An aspartate sits among the leucines, valines and serines of a helix in the target, a DUF190 domain-containing protein from Ktedonobacterales. The binder is a nanobody, numbered sequentially along its chain rather than by an antibody scheme.

Target sequence: MANQLRASSRLRGKRLRIFIGEEQKQQGRPLYQLLLEAAYRHGALVATVLRGIEGFGPQQRLATNRFSDIAENLPLIVDIVIQEQRLSSLLVELDSLVEQGMITSTPIEMLLPGGDA

Starting nanobody: QVQLQESGGGLVQAGGSLRLSCTASGRTDSIVIMGWFRQAPGKEREFVATVLRRKNFQDYADSVKGRFTISRDNAKNTVYLQMNSLKPEDTAVYYCAAMLRGTYSLDDEFNYWGQGTQVTVSS

In silico complex, binder last:
């Protein structure tokens, strides 16, 4: 079954935001890299890693580099835009990668350049 | 190896409600996402709703948003589809489906399916 990347100039999907620490690893690799690779493999349209200069998560422990000569585990946001038809397969892979992190999901419309007439 | 069994289908008048259930057995610990699809005679199977097993996330087709609610009871390995404000257009065979960890695919193809349960909405 072919997946139409353009049925019109408006495509529906989700923006996922995954909140992790920059020092988090899985299988010996940085978690943010694994998340980007998963997004790419599942055909996400855009994925970006955003680094926060400070912040806190559900543990309410402030992450910052204002007071330390030692590297801090600063917050990262992995921001992924994906079409509705590819969402479930990505979520299956993310399930094993983000067991303890927070993921937010926002419905979106993607305004893409027109495809076939 | 997972088996899915639906129940709760039947005949209902337009405007009525039904609740479908799907119970999983077998290697249920590997299930990541469960959902409902439906197929009307002469039409392609279409997505209805999904829910993650371990996170609070549900997704719905536009045609059912606001009328249908998917939920889960992980202790019973069961998902539910509460269907309210039913319309004749909702008439279809409803299939439960699951994706398991390790059955990775580049497409949204569910690997396990139930036998289906008929829902008929009379006008």
């Amino acid at each position: 079954m072919a997946n139409q990347l353009r049925a019109s100039s408006r495509l529906r999907g989700k923006r996922l935001r995954i909140f992790i620490g920059e020092e988090q690893k899985q299988q010996g690799r940085p978690l943010y890299q694994l998340l980007l690779e998963a997004a790419y493999r599942h055909g996400a349209l855009v994925a970006t890693v955003l680094r926060g200069i400070e912040g806190f998560g559900p543990q309410q422990r402030l992450a910052t580099n204002r007071f330390s000569d030692i590297a801090e585990n600063l917050p990262l946001i992995v921001d992924i835009v994906i079409q509705e038809q590819r969402l479930s397969s990505l979520l299956v892979e993310l399930d094993s990668l983000v067991e303890q992190g927070m993921i937010t999901s926002t419905p979106i419309e993607m305004l893409l350049p027109g495809g076939d007439a | 190896q997972v088996q899915l069994q639906e129940s709760g289908g039947g005949l209902v008048q337009a405007g009525g409600s039904l609740r479908l259930s799907c119970t999983a057995s077998g290697r249920t610990d590997s299930i990541v996402i469960m959902g409902w699809f439906r197929q009307a005679p002469g039409k392609e199977r279409e997505f209805v709703a999904t829910v993650l097993r371990r996170k609070n996330f549900q997704d719905y087709a536009d045609s059912v948003k606001g009328r249908f609610t998917i939920s889960r009871d992980n202790a019973k390995n069961t998902v539910y589809l509460q269907m309210n404000s039913l319309k004749p257009e909702d008439t279809a065979v409803y299939y439960c489906a699951a994706m398991l960890r390790g059955t990775y695919s580049l497409d949204d193809e569910f690997n396990y399916w139930g036998q289906g349960t008929q829902v008929t909405v009379s006008s």

All structures and effects described here come from computation, and none is an experimental measurement. Each variant is built on the baseline, the best design so far, and compared with it. The initial baseline is the starting nanobody, which the model cannot place on the target with confidence.

## Position 57

Q: What does p.Phe57Asn do in the binder's CDR2?

A: Predicted affinity falls. A large aromatic ring gives way to a small polar amide, but neither design docks reliably, so no particular contact can be blamed. Phe57 stays.

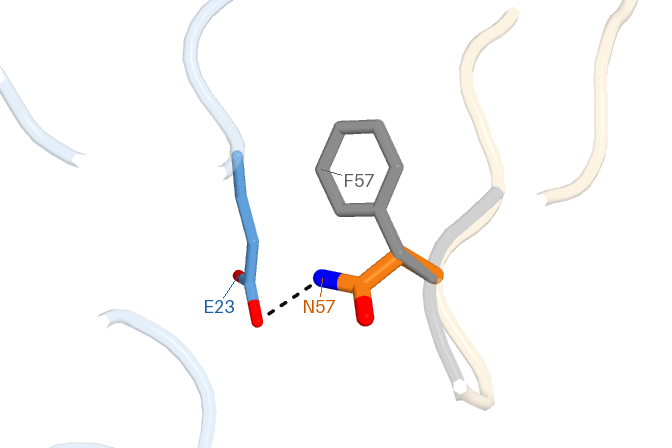
Close-up of p.Phe57Asn and target Glu23, with the old binder laid onto the new pose, the old side chain gray, the new one orange and target residues blue. These views use one predicted model apiece and draw its polar contacts as dashes; the text counts only contacts that most of the models share.

## Position 55

Q: How does the binder fare with p.Lys55Tyr, also in CDR2?

A: Its predicted affinity falls. Tyrosine replaces a flexible, positively charged side chain with a neutral ring. The binder's placement is uncertain with either residue, and the baseline keeps Lys55.

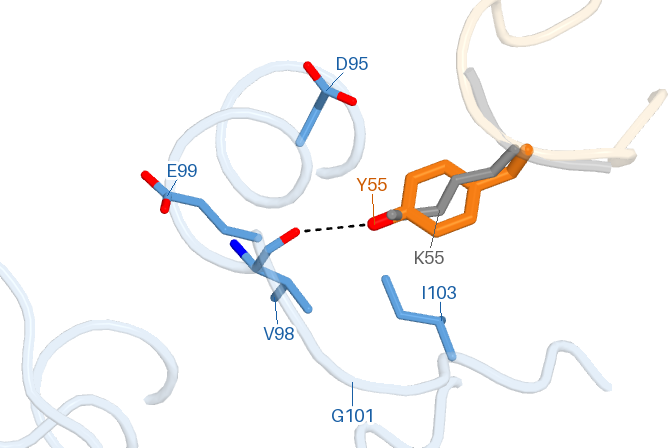
The mutation p.Lys55Tyr, shown with target Asp95, Val98, Glu99, Gly101 and Ile103.

## Positions 52 and 106

Q: What follows from combining p.Leu52Ile in CDR2 with p.Leu106Tyr in CDR3?

A: The pair brings a fall in predicted affinity. Isoleucine branches closer to the backbone than leucine, while tyrosine adds bulk and a hydroxyl. Their effects cannot be separated, and no dependable pose emerges. Both leucines remain.

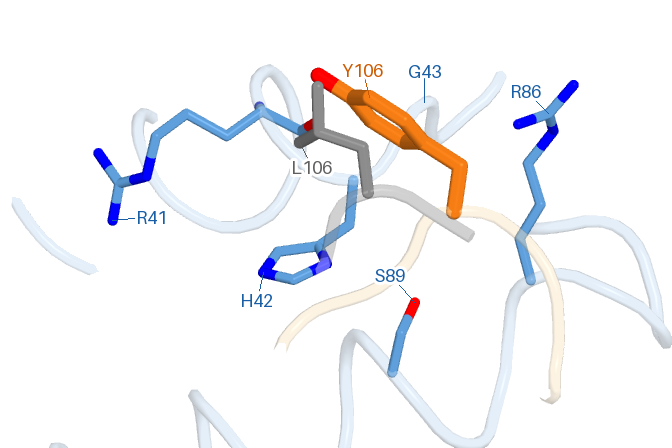
The mutation p.Leu106Tyr, with target Arg41, His42, Gly43, Arg86 and Ser89.

## Position 32

Q: What happens with p.Val32Lys in CDR1?

A: Predicted affinity falls, so Val32 is retained. A compact hydrophobic residue becomes long and charged, though without a trustworthy complex the reason for the loss is unclear.

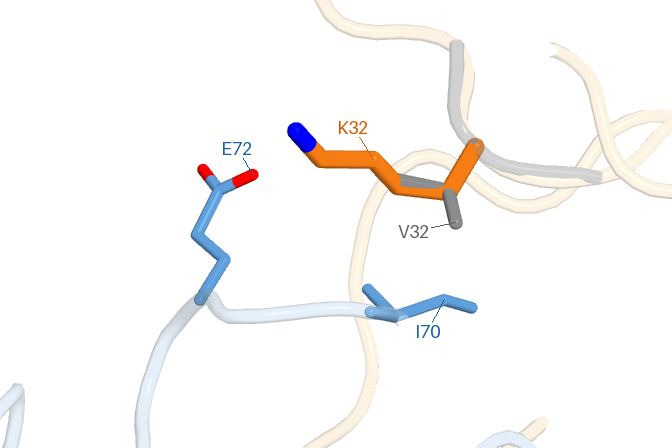
The mutation p.Val32Lys and target Ile70 and Glu72, with the old binder laid onto the new pose.

## Position 52

Q: How does p.Leu52Phe in CDR2 compare with the baseline?

A: With phenylalanine, predicted affinity falls. The position stays hydrophobic but becomes larger and more rigid. Docking is too uncertain to tell whether the ring crowds anything, and Leu52 stays.

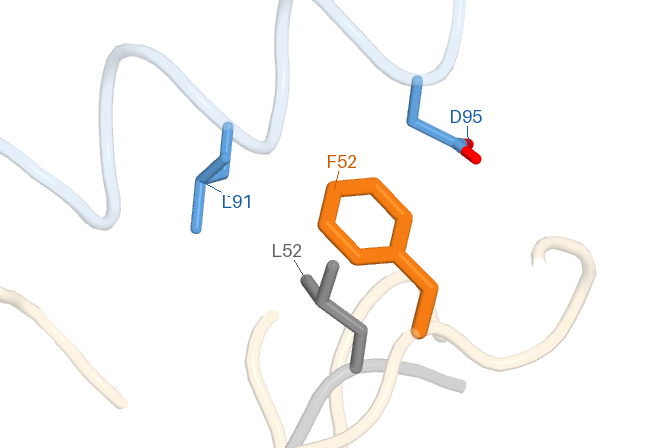
The mutation p.Leu52Phe, with target Leu91 and Asp95.

## Positions 54 and 57

Q: What do p.Arg54Leu and p.Phe57Trp do together in CDR2?

A: Predicted affinity falls for this variant. One mutation removes a positive charge and the other enlarges an aromatic ring. There is no settled interface from which to judge either, and both are dropped.

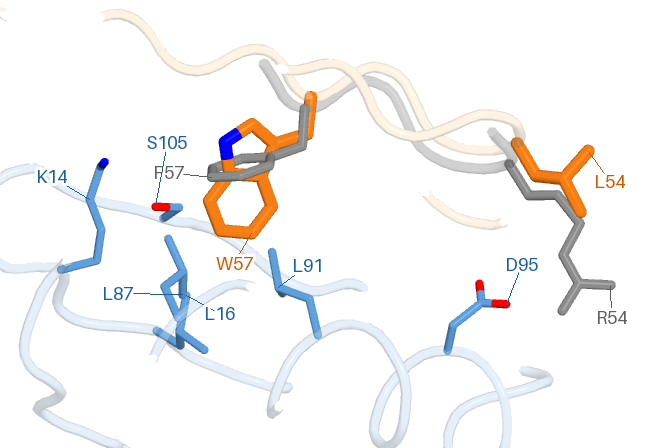
The mutations p.Arg54Leu and p.Phe57Trp, with target Lys14, Leu16, Leu87, Leu91, Asp95 and Ser105.

## Positions 52 and 106

Q: What comes of p.Leu52Asp in CDR2 with p.Leu106Ile in CDR3?

A: The result is a fall in predicted affinity. Aspartate puts a negative charge in place of a hydrophobic group, whereas isoleucine mainly alters shape. The pose remains unresolved, and either could be responsible. The baseline is unchanged.

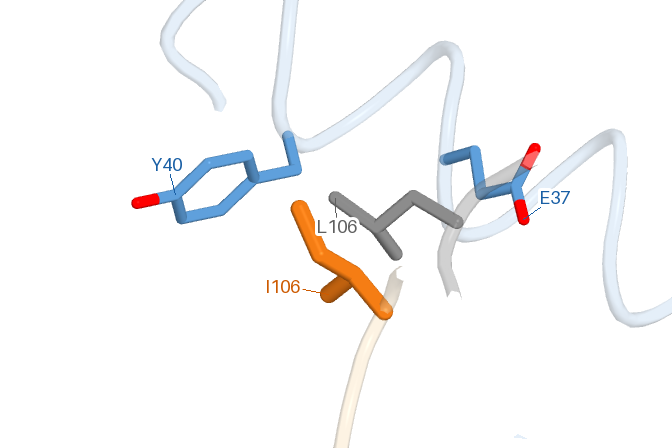
The mutation p.Leu106Ile and target Glu37 and Tyr40, with the old binder laid onto the new pose.

## Positions 55 and 108

Q: What is the effect of p.Lys55Asp in CDR2 plus p.Asp108Ser in CDR3?

A: Predicted affinity falls. The variant reverses one charge and removes another, and the model still cannot seat it reliably on the target. Neither mutation is carried forward.

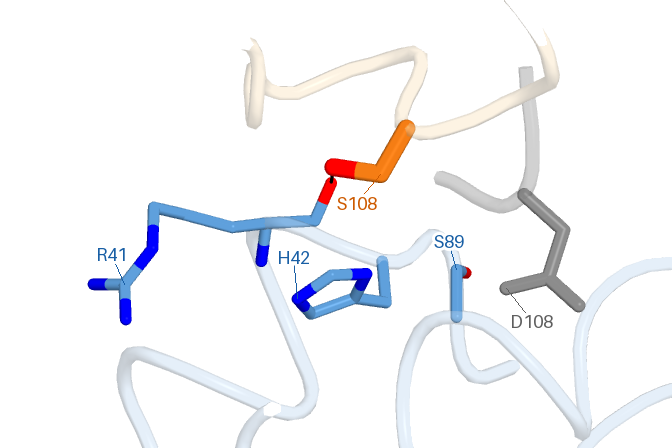
The mutation p.Asp108Ser and target Arg41, His42 and Ser89, with the old binder laid onto the new pose.

## Position 110

Q: How does p.Phe110Leu in CDR3 turn out?

A: Here predicted affinity falls. Leucine preserves the hydrophobic character but gives up the flat ring. With the binder's location in doubt before and after, contacts offer no explanation. Phe110 is kept.

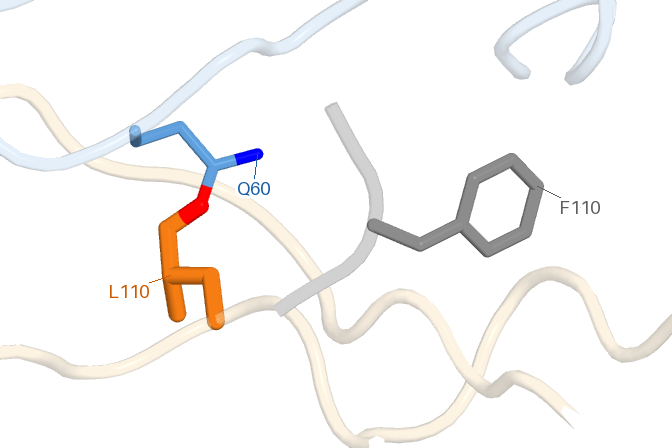
The mutation p.Phe110Leu and target Gln60, with the old binder laid onto the new pose.

## Position 104

Q: What does p.Tyr104Gln do in CDR3?

A: Predicted affinity rises, and the variant becomes the baseline. The model now settles on a pose, yet the binder's Gln104 makes no persistent contact with the target, so its own contacts do not explain the gain. Perhaps the tyrosine ring obstructs docking, or glutamine lets the loop take a more suitable shape.

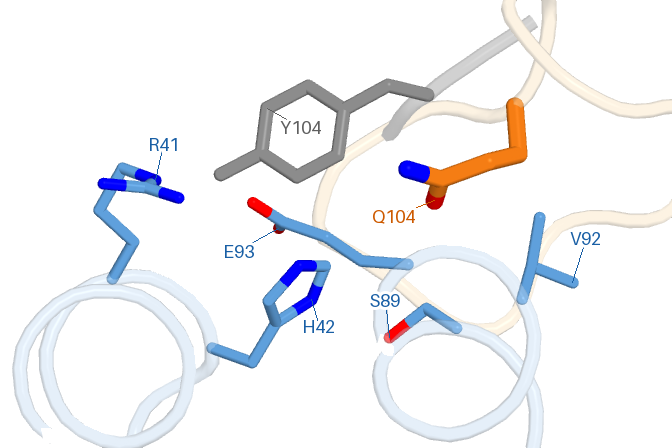
The mutation p.Tyr104Gln, with target Arg41, His42, Ser89, Val92 and Glu93.

## Position 55

Q: What happens with p.Lys55Arg in CDR2?

A: Predicted affinity rises sharply. The binder's Lys55 hydrogen-bonds to the backbone of Val98, in a target loop. Arg55 keeps that bond, adds another to the backbone of target Gly101, and rests against target Ile103 in the following strand. Meanwhile the binder's Asp108 loses a hydrogen bond to the backbone of target Leu87.

Both side chains are positive, so the gain probably comes from geometry. Arginine's broad, flat guanidinium group can donate hydrogen bonds to several backbone carbonyls at once. Arg55 joins the baseline.

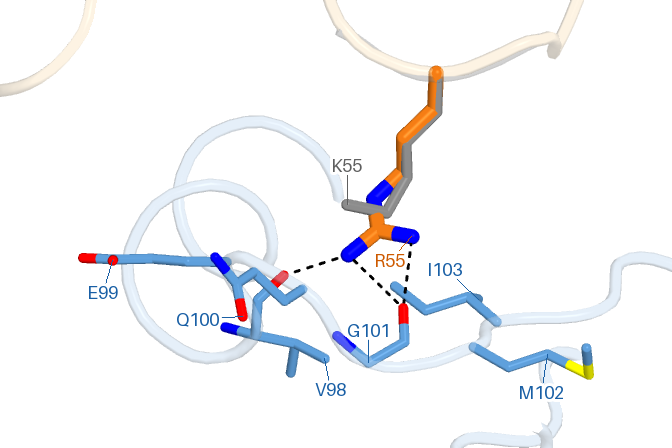
The mutation p.Lys55Arg beside the target stretch from Val98 to Ile103.

## Positions 103 and 108

Q: How do p.Thr103Ser and p.Asp108Asn fare together in CDR3?

A: With both in place, predicted affinity rises. The binder's Thr103 has no lasting target contact, and Ser103 only grazes target Val92.

More changes at binder position 108. Asp108 lies against target Gln85, Arg86, Ser88 and Ser89, hydrogen-bonding to the backbone of both serines and the side chain of Ser89. Asn108 still lies against the first three, and bonds to the target backbone at Glu84, Gln85, Leu87, Ser88 and Ser89, while its own backbone bonds to Ser89. Nearby, binder Asp107 gains a salt bridge with target Arg86, and binder Leu106 loses contact with target Arg41.

An amide both donates and accepts hydrogen bonds, whereas a carboxylate only accepts, which may suit the backbone exposed where the target loop enters the helix. Neither mutation is tested alone, however, so the gain belongs to the pair. Both enter the baseline.

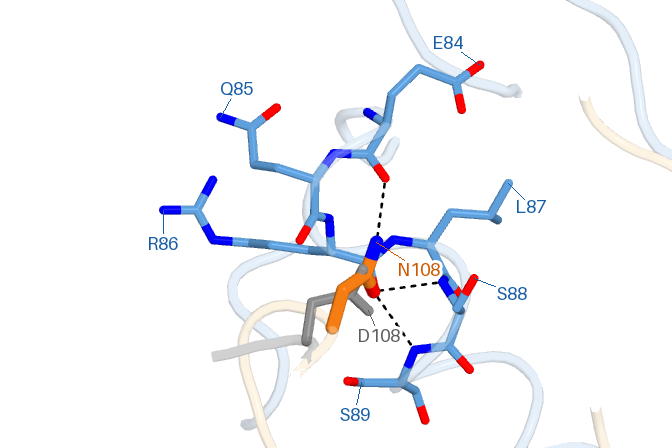
The mutation p.Asp108Asn beside the target stretch from Glu84 to Ser89.

## Position 32

Q: What does p.Val32Asn do in CDR1?

A: Predicted affinity falls. The binder's Val32 nestles against Val92 and Asp95 on the target helix. Asn32 still touches Val92 and now hydrogen-bonds to Asp95. The binder's arginines rearrange around that aspartate: Arg54 gains a bond to its backbone, Arg55 gains a salt bridge, and Arg101 loses one. Binder Lys65 also comes close to the like-charged target Arg12.

The new polar contacts may not repay the cost of putting an amide against a hydrophobic valine, though the other shifts could contribute. Val32 stays.

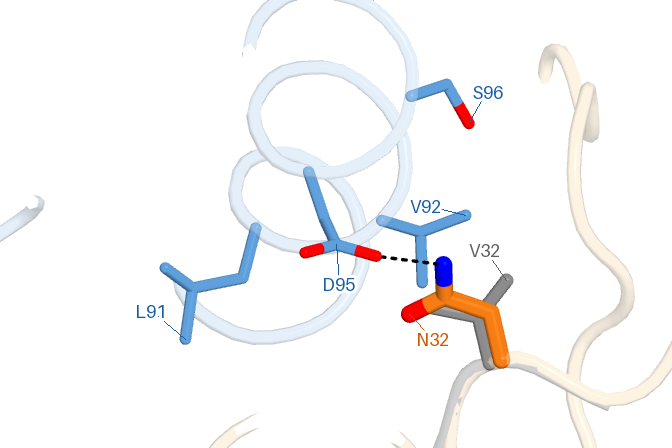
The mutation p.Val32Asn, with target Leu91, Val92, Asp95 and Ser96.

## Position 50

Q: What follows from p.Thr50Ile in CDR2?

A: A fall in predicted affinity follows. Threonine and isoleucine both only brush target Ser88, so the contacts leave this unexplained. The extra bulk or the missing hydroxyl might disturb the binder itself. Thr50 is retained.

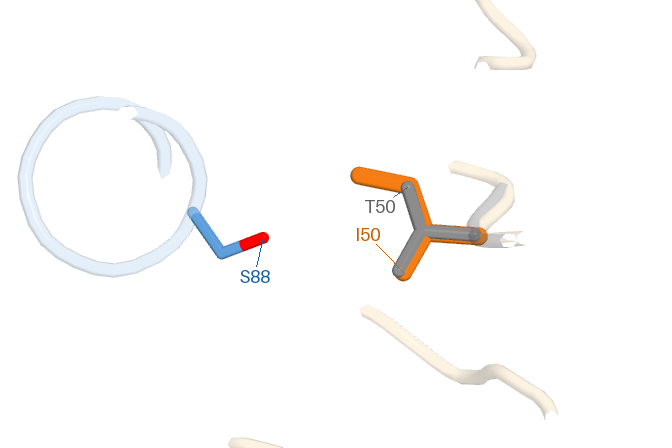
The mutation p.Thr50Ile, with target Ser88.

## Position 59

Q: How does the charge reversal p.Asp59Lys in CDR2 fare?

A: Predicted affinity falls. The binder's Asp59 forms a salt bridge with target Lys14 while sitting near the like-charged target Glu84. Lys59 switches partners, lying against Glu84 and forming a salt bridge with it. At the same time, binder Asn108 loses its bonds to the backbone of target Glu84 and Leu87, and its own backbone's bond to target Ser89.

Relieving one repulsion seems not to make up for losing the Lys14 pairing and loosening the neighbouring network. Asp59 remains.

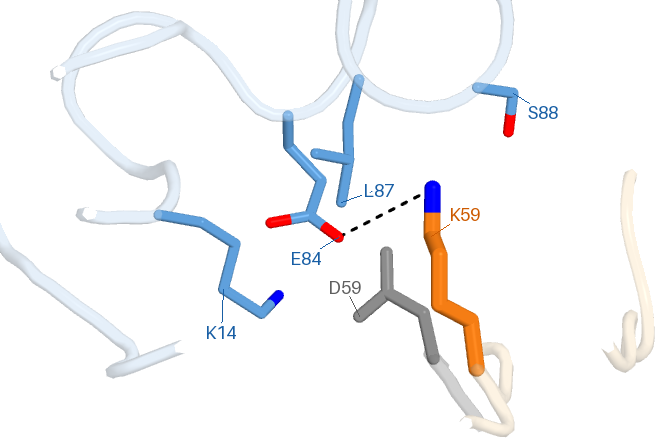
The mutation p.Asp59Lys, with target Lys14, Glu84, Leu87 and Ser88.

## Position 108

Q: What is the effect of p.Asn108Thr in CDR3?

A: With threonine, predicted affinity falls. The position still touches target Gln85 and Arg86, but all the hydrogen bonds made by Asn108 disappear. So does the salt bridge between binder Asp107 and target Arg86, although binder Leu106 regains contact with target Arg41. A short, branched side chain with one hydroxyl probably cannot span the backbone groups that the amide reaches. The baseline keeps Asn108.

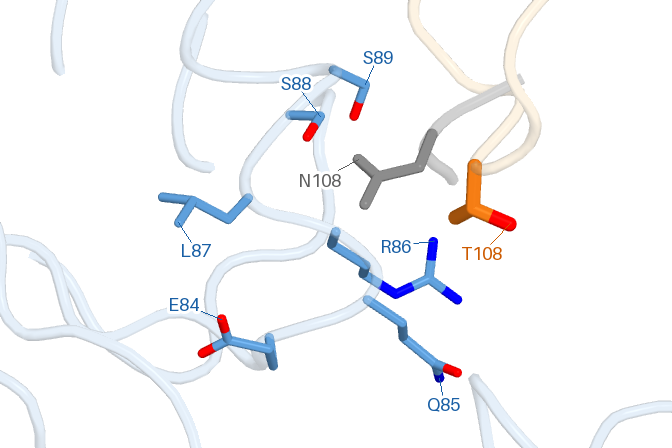
The mutation p.Asn108Thr beside the target stretch from Glu84 to Ser89.

## Position 101

Q: What happens with p.Arg101Lys in CDR3?

A: Predicted affinity holds about level. The binder's Arg101 forms a salt bridge with target Asp95, while Lys101 merely skims target Ser96. That bridge therefore appears to add little, perhaps because water competes for both charges. With no clear gain, Arg101 stays.

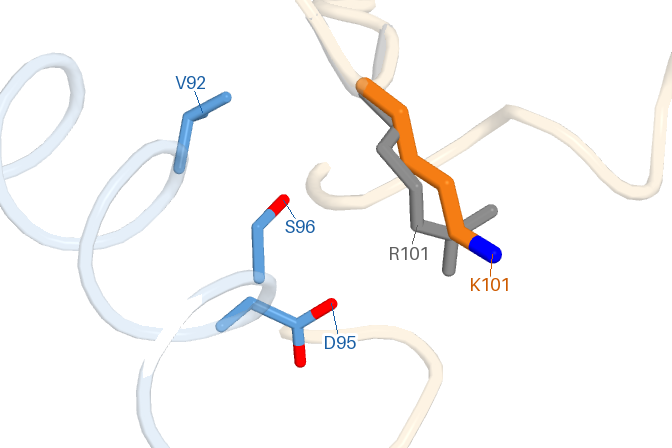
The mutation p.Arg101Lys, with target Val92, Asp95 and Ser96.

## Position 55

Q: What does p.Arg55Lys do in CDR2 of the current baseline?

A: Predicted affinity falls. Lysine loses the hydrogen bonds to the backbone of target Val98 and Gly101, leaving only glancing contact with Val98, Glu99 and Ile103. This supports the inference that arginine's shape and multiple donors matter here beyond its charge. Arg55 is kept.

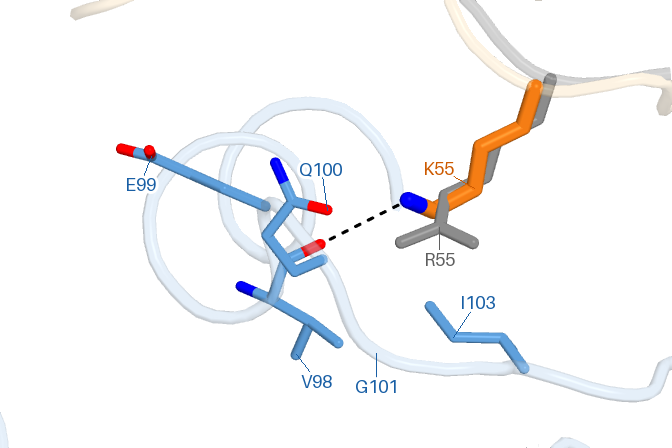
The mutation p.Arg55Lys, with target Val98, Glu99, Gln100, Gly101 and Ile103.

## What the target favors

The best design carries p.Lys55Arg, p.Thr103Ser, p.Tyr104Gln and p.Asp108Asn. Its predicted affinity is far above that of the start, and its interface is modelled with confidence.

Best design: QVQLQESGGGLVQAGGSLRLSCTASGRTDSIVIMGWFRQAPGKEREFVATVLRRRNFQDYADSVKGRFTISRDNAKNTVYLQMNSLKPEDTAVYYCAAMLRGSQSLDNEFNYWGQGTQVTVSS

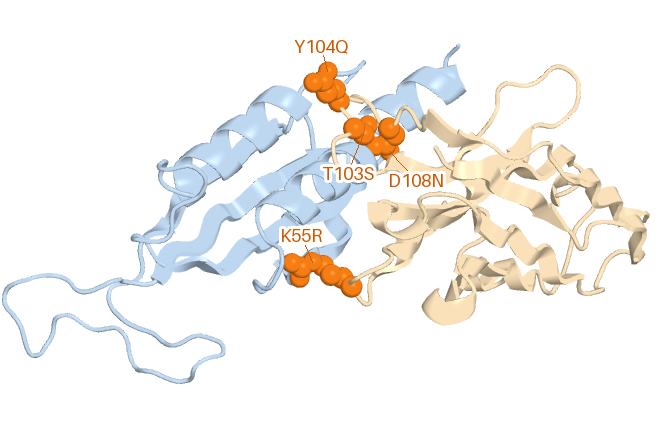
The whole final complex, with the target pale blue, the binder pale orange and the side chains that differ from the start as orange spheres.

The predictions favor a binder that hydrogen-bonds to exposed backbone at both ends of the target helix. Arginine at binder position 55 reaches target Val98 and Gly101, and asparagine at 108 engages the stretch from Glu84 to Ser89.

Between these anchors, the modelled interface is largely hydrophobic on the binder side. Binder Val32 and Met99 cover target Val92, Leu52 and Phe57 meet Leu91, and Ile33 and Phe110 rest on Ser88. Among these, the preference for valine at 32 is the best supported, since the others are untested or mutated only in unreliably docked variants.

Around this core, binder Asp59, Asp62, Asp107 and Arg54 pair with target Lys14, Arg12, Arg86 and Asp95, respectively. The predictions favor keeping the negative charge at 59, while position 101 takes lysine about as well as arginine. They argue against lysine at 55 or 59, threonine at 108, asparagine or lysine at 32, isoleucine at 50, and tyrosine in place of glutamine at 104.